# Nanobody edits against a Pseudobutyrivibrio YhcH/YjgK/YiaL family protein

Target sequence: MKTINDIDARIERVSKMLLAGEYEDVPSGILADGTPYRISEYETKDAKDCIIESHRNHIDVQFVISGSEWINLYAGSGLTSVGEYNAEADAEFWQDGIIESRTIMRPGSIMVIKENVPHMGCVQIDGPEKVKKLVCKIEA

Starting nanobody, numbered sequentially along the chain: EVQLVESGGGQVETGGSLRLSCQASGSTFSEYLMAWFRQRPGKEREFVATIAPGGLSSTYGSSVKGRFTISRDNAKSTVYLQMNSLKPEDTAVYYCYAKLDAAISWGQGTQVTVSS

Predicted structure:
């Protein structure tokens, strides 16, 4: 089990590398410290066509390369399960949640989403927009 | 972003069976989480089933568990929904859904009508 200080230090290190542009523009790669990442390109959608997810065993460090989207964070109550926990993806899915906060992610934005925090990405701001986003998954 | 086309919908009598297919186009199908949703008349879209990228784990909505089976053939870039013991309340437009990280794709839907 990794300590809290080790995880926080890794998040900080990863964030600095991402802000400095120290990654390859490839679908999946490895940062200089050995942290794997994936880059996705997608078009934002109406919130009703997106899904709420949470992760039990990892932390997301999300970094927007281009485009913009809302990311919604949800209360832990009021959620309706969509299927069961998926151990292979370390994900579970929800609907009917209550938004606690929402943030616009723009090019250069970083968001750290801790384990068990329900969130929804891919949410359009002002109609469909193409987003390119890098995600590191850090084991908690 | 993957494109999804559903097929196999149609009309069937109560107690009958249908098999839906969803053909995916684009790269890396084997990395996508695949799912089926449905929208019954006058209702919001609801979850039916999911299948993990490796095909080893599947989950179901409570109203279809035990009657429906989701499966995938990664070599053919296809996901299936075998629907058995169909009831009139299964009448809906069925949508294929694909997710890879934040990327989400929906199919256009296929109509399933279960007659009494």
């Amino acid at each position: 089990m990794k300590t809290i200080n080790d995880i926080d230090a890794r998040i900080e290190r990863v964030s600095k590398m991402l802000l400095a542009g120290e990654y390859e523009d490839v679908p999946s790669g490895i940062l200089a410290d050995g942290t794997p990442y994936r880059i996705s390109e997608y078009e934002t959608k109406d919130a009703k066509d997106c899904i709420i997810e949470s992760h039990r065993n990892h932390i997301d460090v999300q970094f927007v390369i281009s485009g913009s989207e809302w990311i919604n964070l949800y209360a832990g109550s009021g959620l309706t399960s969509v299927g069961e926990y998926n151990a292979e993806a370390d994900a579970e899915f929800w609907q009917d949640g209550i938004i606690e906060s929402r943030t616009i992610m723009r090019p250069g934005s970083i968001m750290v989403i801790k384990e068990n925090v329900p969130h929804m990405g891919c949410v359009q701001i002002d109609g469909p927009e193409k987003v390119k986003k890098l995600v590191c998954k850090i084991e908690a | 972003e993957v494109q999804l086309v559903e097929s196999g919908g149609g009309q069937v009598e109560t107690g009958g069976s249908l098999r839906l297919s969803c053909q995916a186009s684009g790269s890396t199908f084997s990395e996508y989480l695949m799912a089926w949703f449905r929208q019954r008349p006058g209702k919001e879209r609801e979850f039916v089933a999911t299948i993990a990228p490796g095909g080893l784990s599947s989950t179901y909505g409570s109203s279809v568990k035990g009657r429906f089976t989701i499966s995938r053939d990664n070599a053919k870039s296809t996901v299936y929904l075998q629907m058995n013991s169909l009831k009139p309340e299964d009448t809906a437009v069925y949508y294929c859904y694909a997710k890879l990280d934040a990327a989400i794709s929906w199919g256009q839907g296929t109509q399933v009508t279960v007659s009494s």

All structures and binding effects described here were computed, and none was measured.

## Thr28→Asn

Thr28, in the binder's CDR1, had no lasting contact with the target. The variant's predicted interaction kept about the strength of the starting design, which remained the template for further edits. Asn28 did not engage the target either, which probably explains the tolerance.

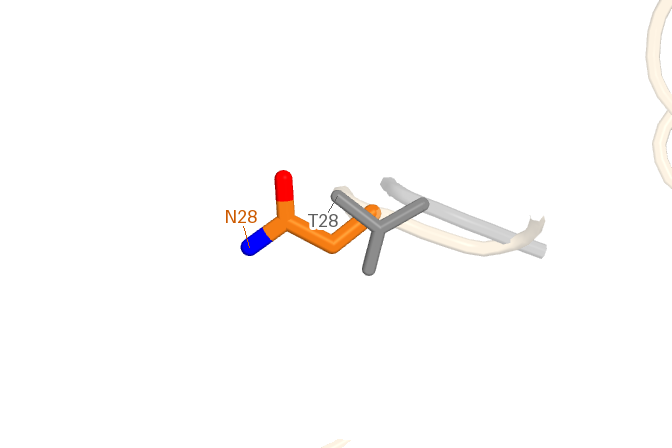
Thr28→Asn, with no target residue near enough to draw; close-ups show the old side chain in gray, the new in orange and target residues in blue. The close-ups each come from a single predicted structure, whose polar contacts are dashed; only those that persist from model to model count as bonds in the text.

## Ile104→Met

Ile104, in CDR3, lay against target Lys45, Cys50 and Cys122, and its backbone hydrogen-bonded to Lys45. The bottom line was essentially unchanged predicted binding. Methionine kept the same contacts, so one sizeable hydrophobic side chain apparently served as well as the other. The template retained isoleucine.

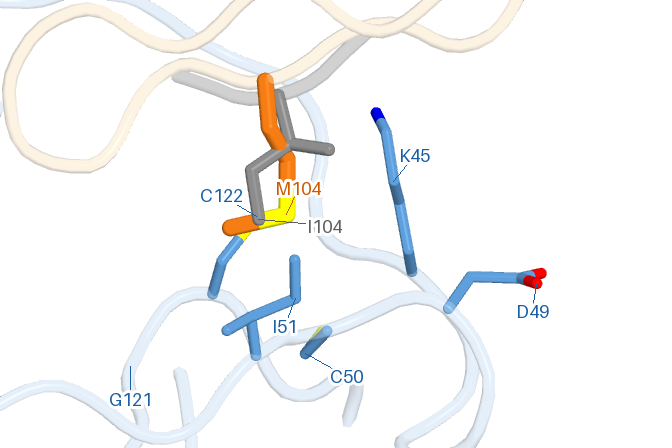
Ile104→Met among target Lys45, Cys50, Ile51 and Cys122.

## Thr28→Asn + Glu31→Asp

In CDR1, Thr28 stood clear of the target, while Glu31 formed a salt bridge with target Arg38. Swapped into the template, the pair hardly altered modelled binding and was not kept. Asn28 stayed unengaged, and the shorter Asp31 still reached the arginine, preserving the charge pair.

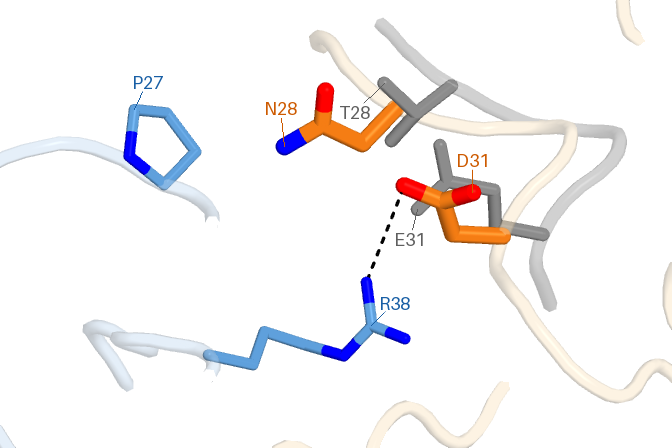
Thr28→Asn + Glu31→Asp with target Pro27 and Arg38.

## Ala52→Ser + Thr59→Lys

These CDR2 residues faced an acidic target loop, Ala52 resting on its Glu88 and Thr59 on its Glu84. Predicted binding was diminished, and the template stood. Ser52 only grazed target Asn86 and Glu88, while Lys59 touched Glu84 without forming a salt bridge. The added polarity seems to have found no partner, though either edit could have caused the loss.

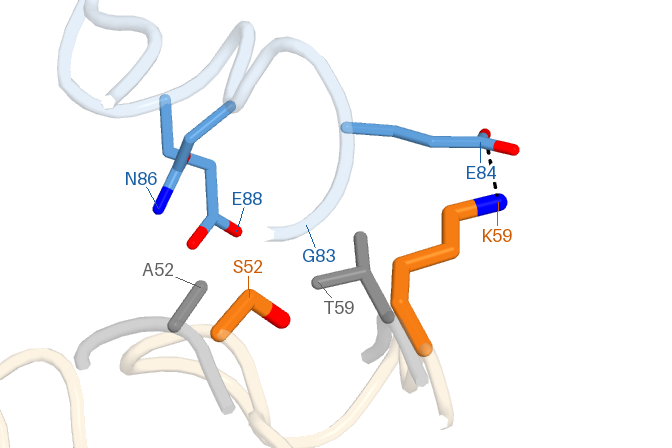
Ala52→Ser + Thr59→Lys beside target Gly83, Glu84, Asn86 and Glu88.

## Thr59→Ile + Ala103→Val

Thr59 contacted target Glu84, and Ala103, in CDR3, sat against target Tyr42. The modelled complex was less tight than the template's, so both edits were dropped. Ile59 touched target Gly83 as well as Glu84, and Val103 stayed on Tyr42, but the binder's framework Lys65 lost its salt bridge to Glu84. That loss may have outweighed any extra hydrophobic contact.

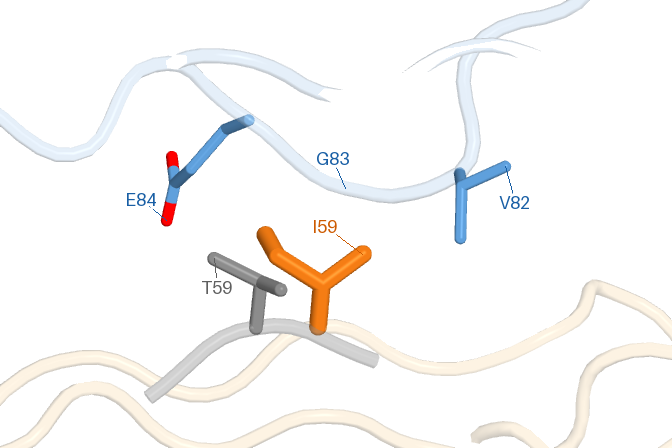
Thr59→Ile beside target Val82, Gly83 and Glu84.

## Ile104→Gln

Ile104 offered target Lys45, Cys50 and Cys122 a nonpolar surface, and hydrogen-bonded to Lys45 through its backbone. The predicted interaction gained strength, and this variant became the template. Gln104 kept the backbone bond, and its side chain added a hydrogen bond to the backbone of target Ile51. The amide probably satisfied a polar group that neither isoleucine nor methionine could.

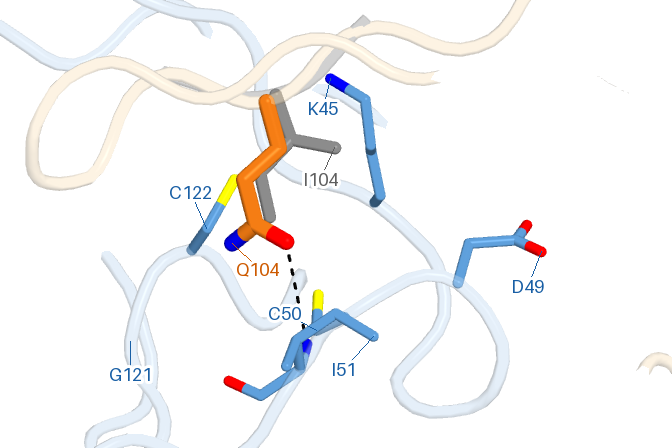
Ile104→Gln with target Lys45, Cys50, Ile51, Gly121 and Cys122.

## Gly54→Asn + Tyr97→Asn

The backbone of Gly54, in CDR2, hydrogen-bonded to target Glu88, and Tyr97, in CDR3, leaned on target Ile51. The result was poorer predicted binding, and the template was unchanged. Asn54 still bonded to Glu88, but Asn97 scarcely reached Ile51, and the binder's Gln104 lost its bond to that residue. Removing the aromatic ring plausibly loosened this patch, although replacing the flexible glycine may also have contributed.

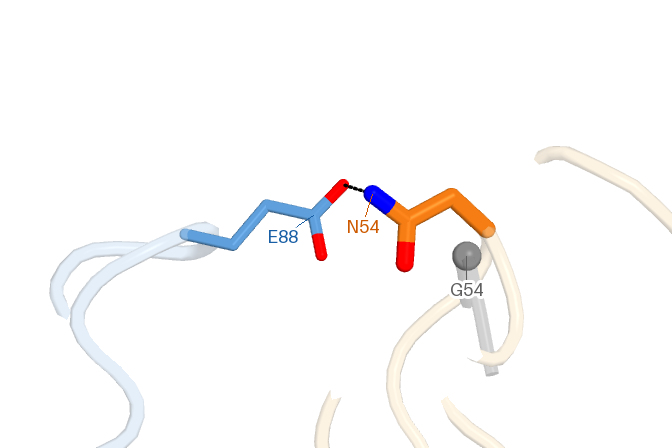
Gly54→Asn next to target Glu88.

## Thr59→Phe + Asp101→Asn

Thr59 lay along target Gly83 and Glu84, while Asp101, in CDR3, formed salt bridges with target Arg38 and Lys137. Together the edits severely impaired predicted binding and were discarded. The variant could not be placed reliably on the target, leaving no contacts to interpret. Neutralizing the aspartate would remove its salt bridges, and phenylalanine might crowd the target loop, but the two effects were not separated.

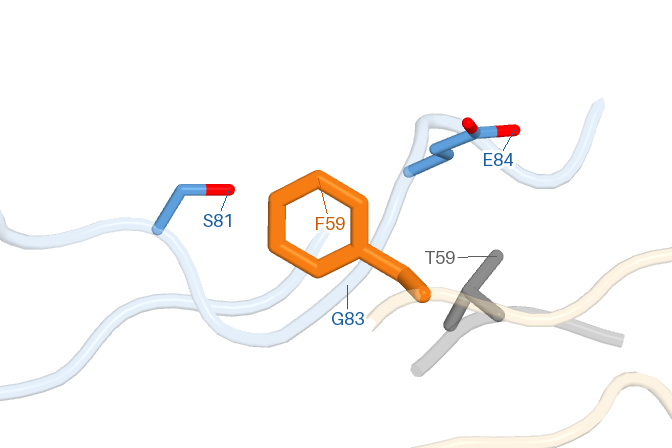
Thr59→Phe near target Ser81, Gly83 and Glu84.

## Thr59→Ser

Here Thr59, still against target Gly83 and Glu84, was edited alone. Computed binding was practically unaffected, and threonine stayed. Ser59 kept those contacts and hydrogen-bonded to the Glu84 backbone, with no evident benefit. A small hydroxyl side chain appeared sufficient.

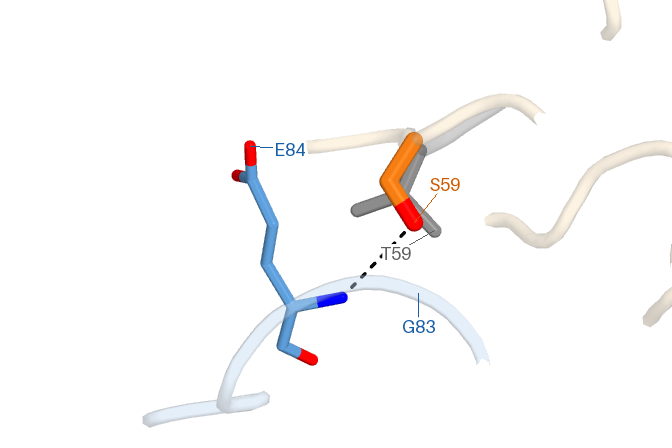
Thr59→Ser with target Gly83 and Glu84.

## Gln104→Val

Gln104 hydrogen-bonded to target Lys45 through its own backbone and to the target Ile51 backbone through its side chain. The valine variant was predicted to bind less tightly than the template and was set aside. Val104 held on to Lys45, but lost the Ile51 bond without recovering isoleucine's contacts with the target cysteines. It probably lacked both the reach and the polarity for this site.

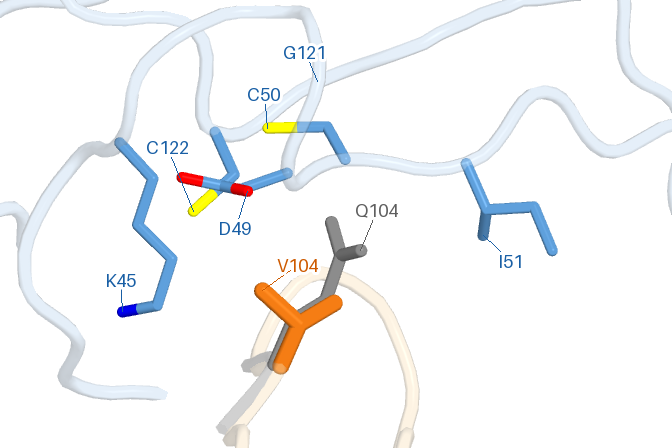
Gln104→Val among target Lys45, Cys50, Ile51 and Cys122.

## Ala52→Asp + Ser105→Ala

Ala52 now only brushed target Asn86 and Glu88, and Ser105, in CDR3, had no stable target contact. The modelled interaction lost strength against the template, and neither edit was retained. Asp52 pressed a negative charge against Glu88, whereas Ala105 merely skimmed target Lys45. Repulsion was the likelier cause, though it was not tested alone.

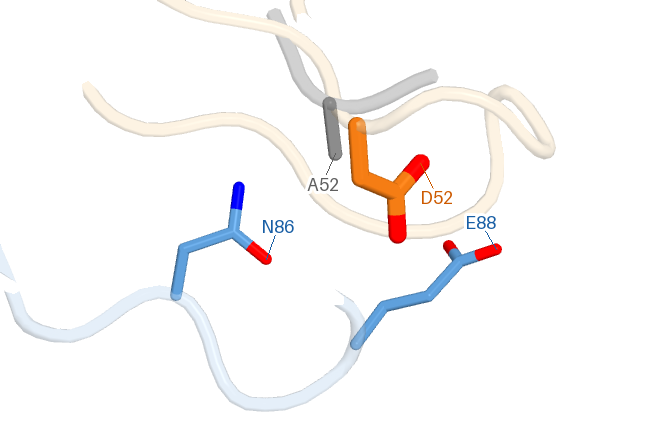
Ala52→Asp near target Asn86 and Glu88.

## Ala52→Gly + Ala103→Pro

Ala52 sat at the fringe of target Asn86 and Glu88, and Ala103 rested on target Tyr42. The bottom line was greatly improved predicted binding, and both edits entered the template. Gly52 remained a marginal contact, while Pro103 met target Ser40 as well as Tyr42. Elsewhere, binder Leu33 reached target Asn86, binder Pro53 reached target Glu88, and binder Glu1 made a backbone hydrogen bond with the backbone of target Glu41.

Glycine may have let CDR2 settle closer, and proline may have stiffened CDR3 while laying its ring on the tyrosine. Neither could be credited individually.

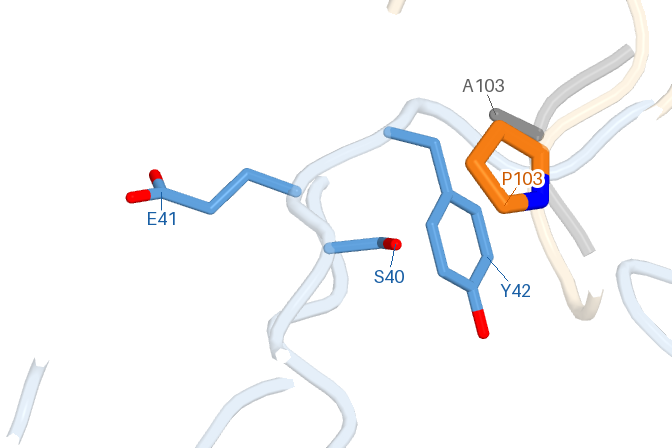
Ala103→Pro against target Ser40, Glu41 and Tyr42.

## Thr28→Asn + Leu100→Glu

Thr28 again had no steady partner, and Leu100, in CDR3, lay against target Arg38. Placed in the template, these edits left predicted binding about the same and were not adopted. Neither new side chain held a target contact, so Glu100 did not pair with the arginine, though binder Pro53 picked up target Ala89. The leucine's contact appeared dispensable.

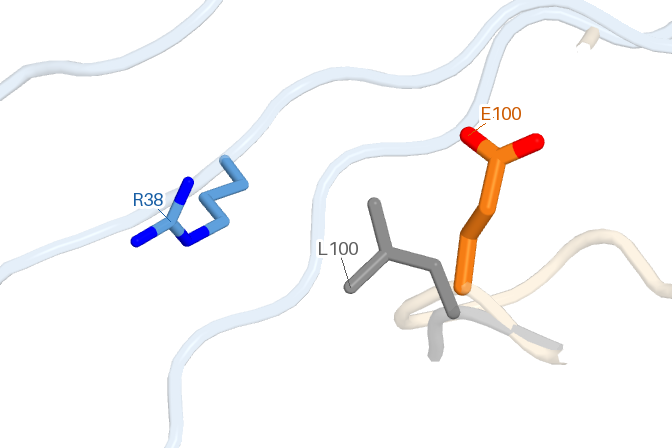
Leu100→Glu near target Arg38.

## Gly52→Lys

Gly52 lay just within reach of target Asn86 and Glu88. Modelled binding was sharply diminished by the edit, and glycine stayed. Lys52 formed a salt bridge with Glu88 and touched Asn86, and binder Asp101 gained contact with target Arg38. However, binder Pro53 lost its contact with Glu88, and the backbones of binder Gly54 and Leu56 lost their hydrogen bonds to it. The long side chain apparently displaced the glutamate from the CDR2 backbone, a cost that complementary charge could not repay.

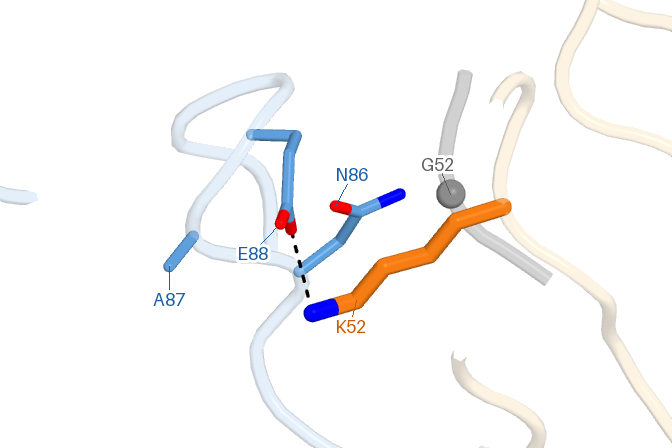
Gly52→Lys beside target Asn86, Ala87 and Glu88.

## Glu31→Asp + Lys99→Ser

Glu31 formed a salt bridge with target Arg38. Lys99, in CDR3, formed another with target Glu53 and lay on target Phe93. The complex was predicted to be tighter than the template's, and this variant took its place.

Both bridges disappeared: Asp31 simply rested against Arg38, and Ser99 hardly met Glu53. Binder Asp101 also lost its bridge to Arg38, and binder Ser57 its bond to target Glu88. Binder Leu100 moved from Arg38 to target Ala89, which binder Pro53 also reached, and binder Thr28 met target Pro27.

These contacts do not readily explain the gain. Removing the lysine may have let CDR3 reseat, since Glu31→Asp had been neutral alongside Thr28→Asn, but that was in an earlier template.

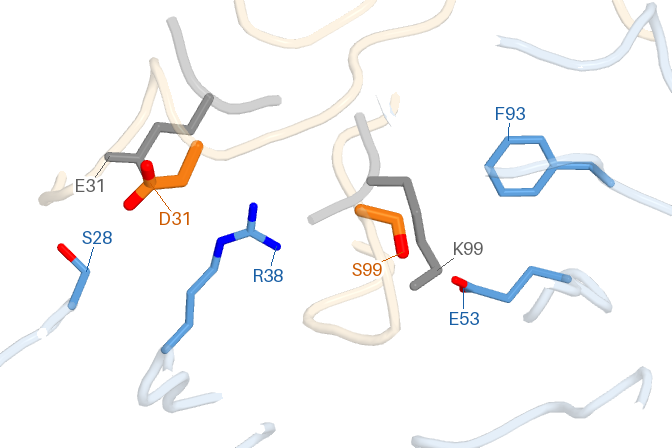
Glu31→Asp + Lys99→Ser with target Ser28, Arg38, Glu53 and Phe93.

## Leu100→Val + Ala102→His

In CDR3, Leu100 touched target Ala89, and Ala102 sat on target Tyr42. The predicted interaction lost a great deal of strength, and the template was kept. Val100 shifted to target Arg38, and His102 left Tyr42 for target Lys133 and Val135. Despite some new contacts elsewhere, binder Asp101 lost its hydrogen bonds to target Glu53 and His55. The bulky histidine may have pushed the loop out of position, though the valine could share responsibility.

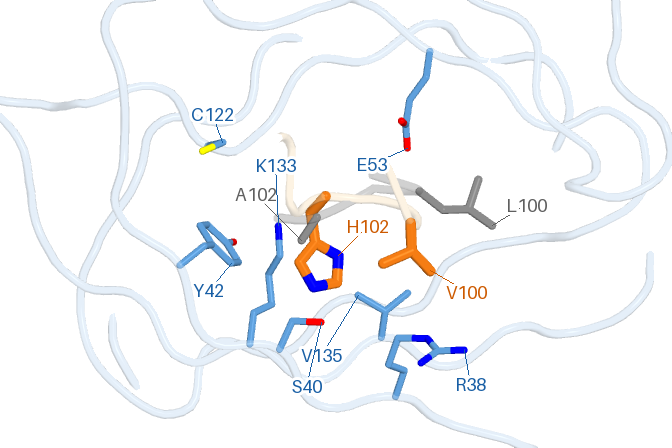
Leu100→Val + Ala102→His with target Arg38, Tyr42, Glu53, Lys133 and Val135.

## Pro103→Ala + Gln104→Ile

These edits restored the starting residues. Pro103 lay on target Tyr42, with a backbone hydrogen bond to target Lys45. Gln104 bonded to Lys45 and the backbones of target Ile51 and Gly121, and touched target Cys50 and Cys122.

The outcome was poorer predicted binding, so proline and glutamine stayed. Ala103 kept only Tyr42. Ile104 retained Lys45 and the cysteines but could not make the side-chain hydrogen bonds, and binder Asp101 lost its backbone bond to target Glu53. This agreed with the earlier advantage of glutamine, without isolating proline's contribution.

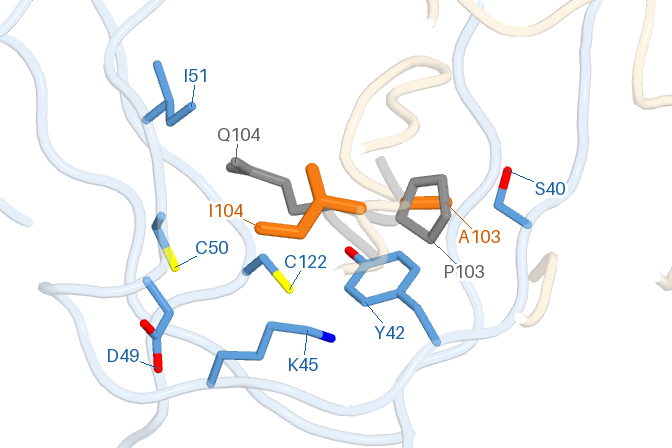
Pro103→Ala + Gln104→Ile with target Tyr42, Lys45, Cys50, Ile51 and Cys122.

## What the predictions favor

The best design carried Glu31→Asp + Ala52→Gly + Lys99→Ser + Ala103→Pro + Ile104→Gln. It was predicted to bind far better than the starting nanobody, with a confidently modelled interface.

Final sequence: EVQLVESGGGQVETGGSLRLSCQASGSTFSDYLMAWFRQRPGKEREFVATIGPGGLSSTYGSSVKGRFTISRDNAKSTVYLQMNSLKPEDTAVYYCYASLDAPQSWGQGTQVTVSS

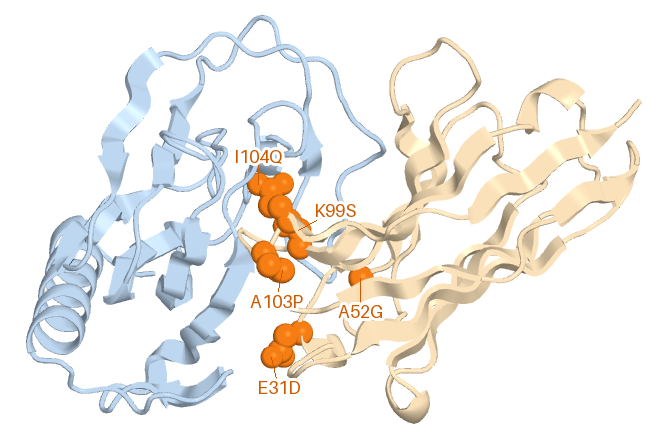
The final complex, with the target in pale blue, the binder in pale orange and side chains that differ from the start as orange spheres.

In CDR3, the predictions favored glutamine at binder position 104, long and polar enough to bond to the backbones of target Ile51 and Gly121. The best design paired it with compact Ala102 and Pro103 against target Tyr42, a small Ser99, and aromatic Tyr97 on target Ile51. Binder Asp101 formed a salt bridge with target Lys137 and hydrogen bonds with target His55, Gln62 and His119, despite lying near the target's acidic Glu53 and Asp60. Its charge looked worth keeping, although it was never edited alone.

In CDR2, the predictions favored leaving room for target Glu88 to bond to the backbone of binder residues 54 to 57. That meant glycine at binder position 52, with a small threonine or serine at 59. Framework contacts, never edited directly, completed the interface: binder Glu1, Arg45 and Lys65 paired with target Lys45, Asp49 and Glu84 respectively, and binder Phe37 and Phe47 covered target Val82.

Binder positions 28, 31 and 100 tolerated some substitution. The predictions argued against lysine at 52 and valine at 104 and, less directly, against aspartate at 52, bulk at 59 or 102, and removing the ring at 97. Overall, they favored close loop fit and backbone hydrogen bonds over additional salt bridges.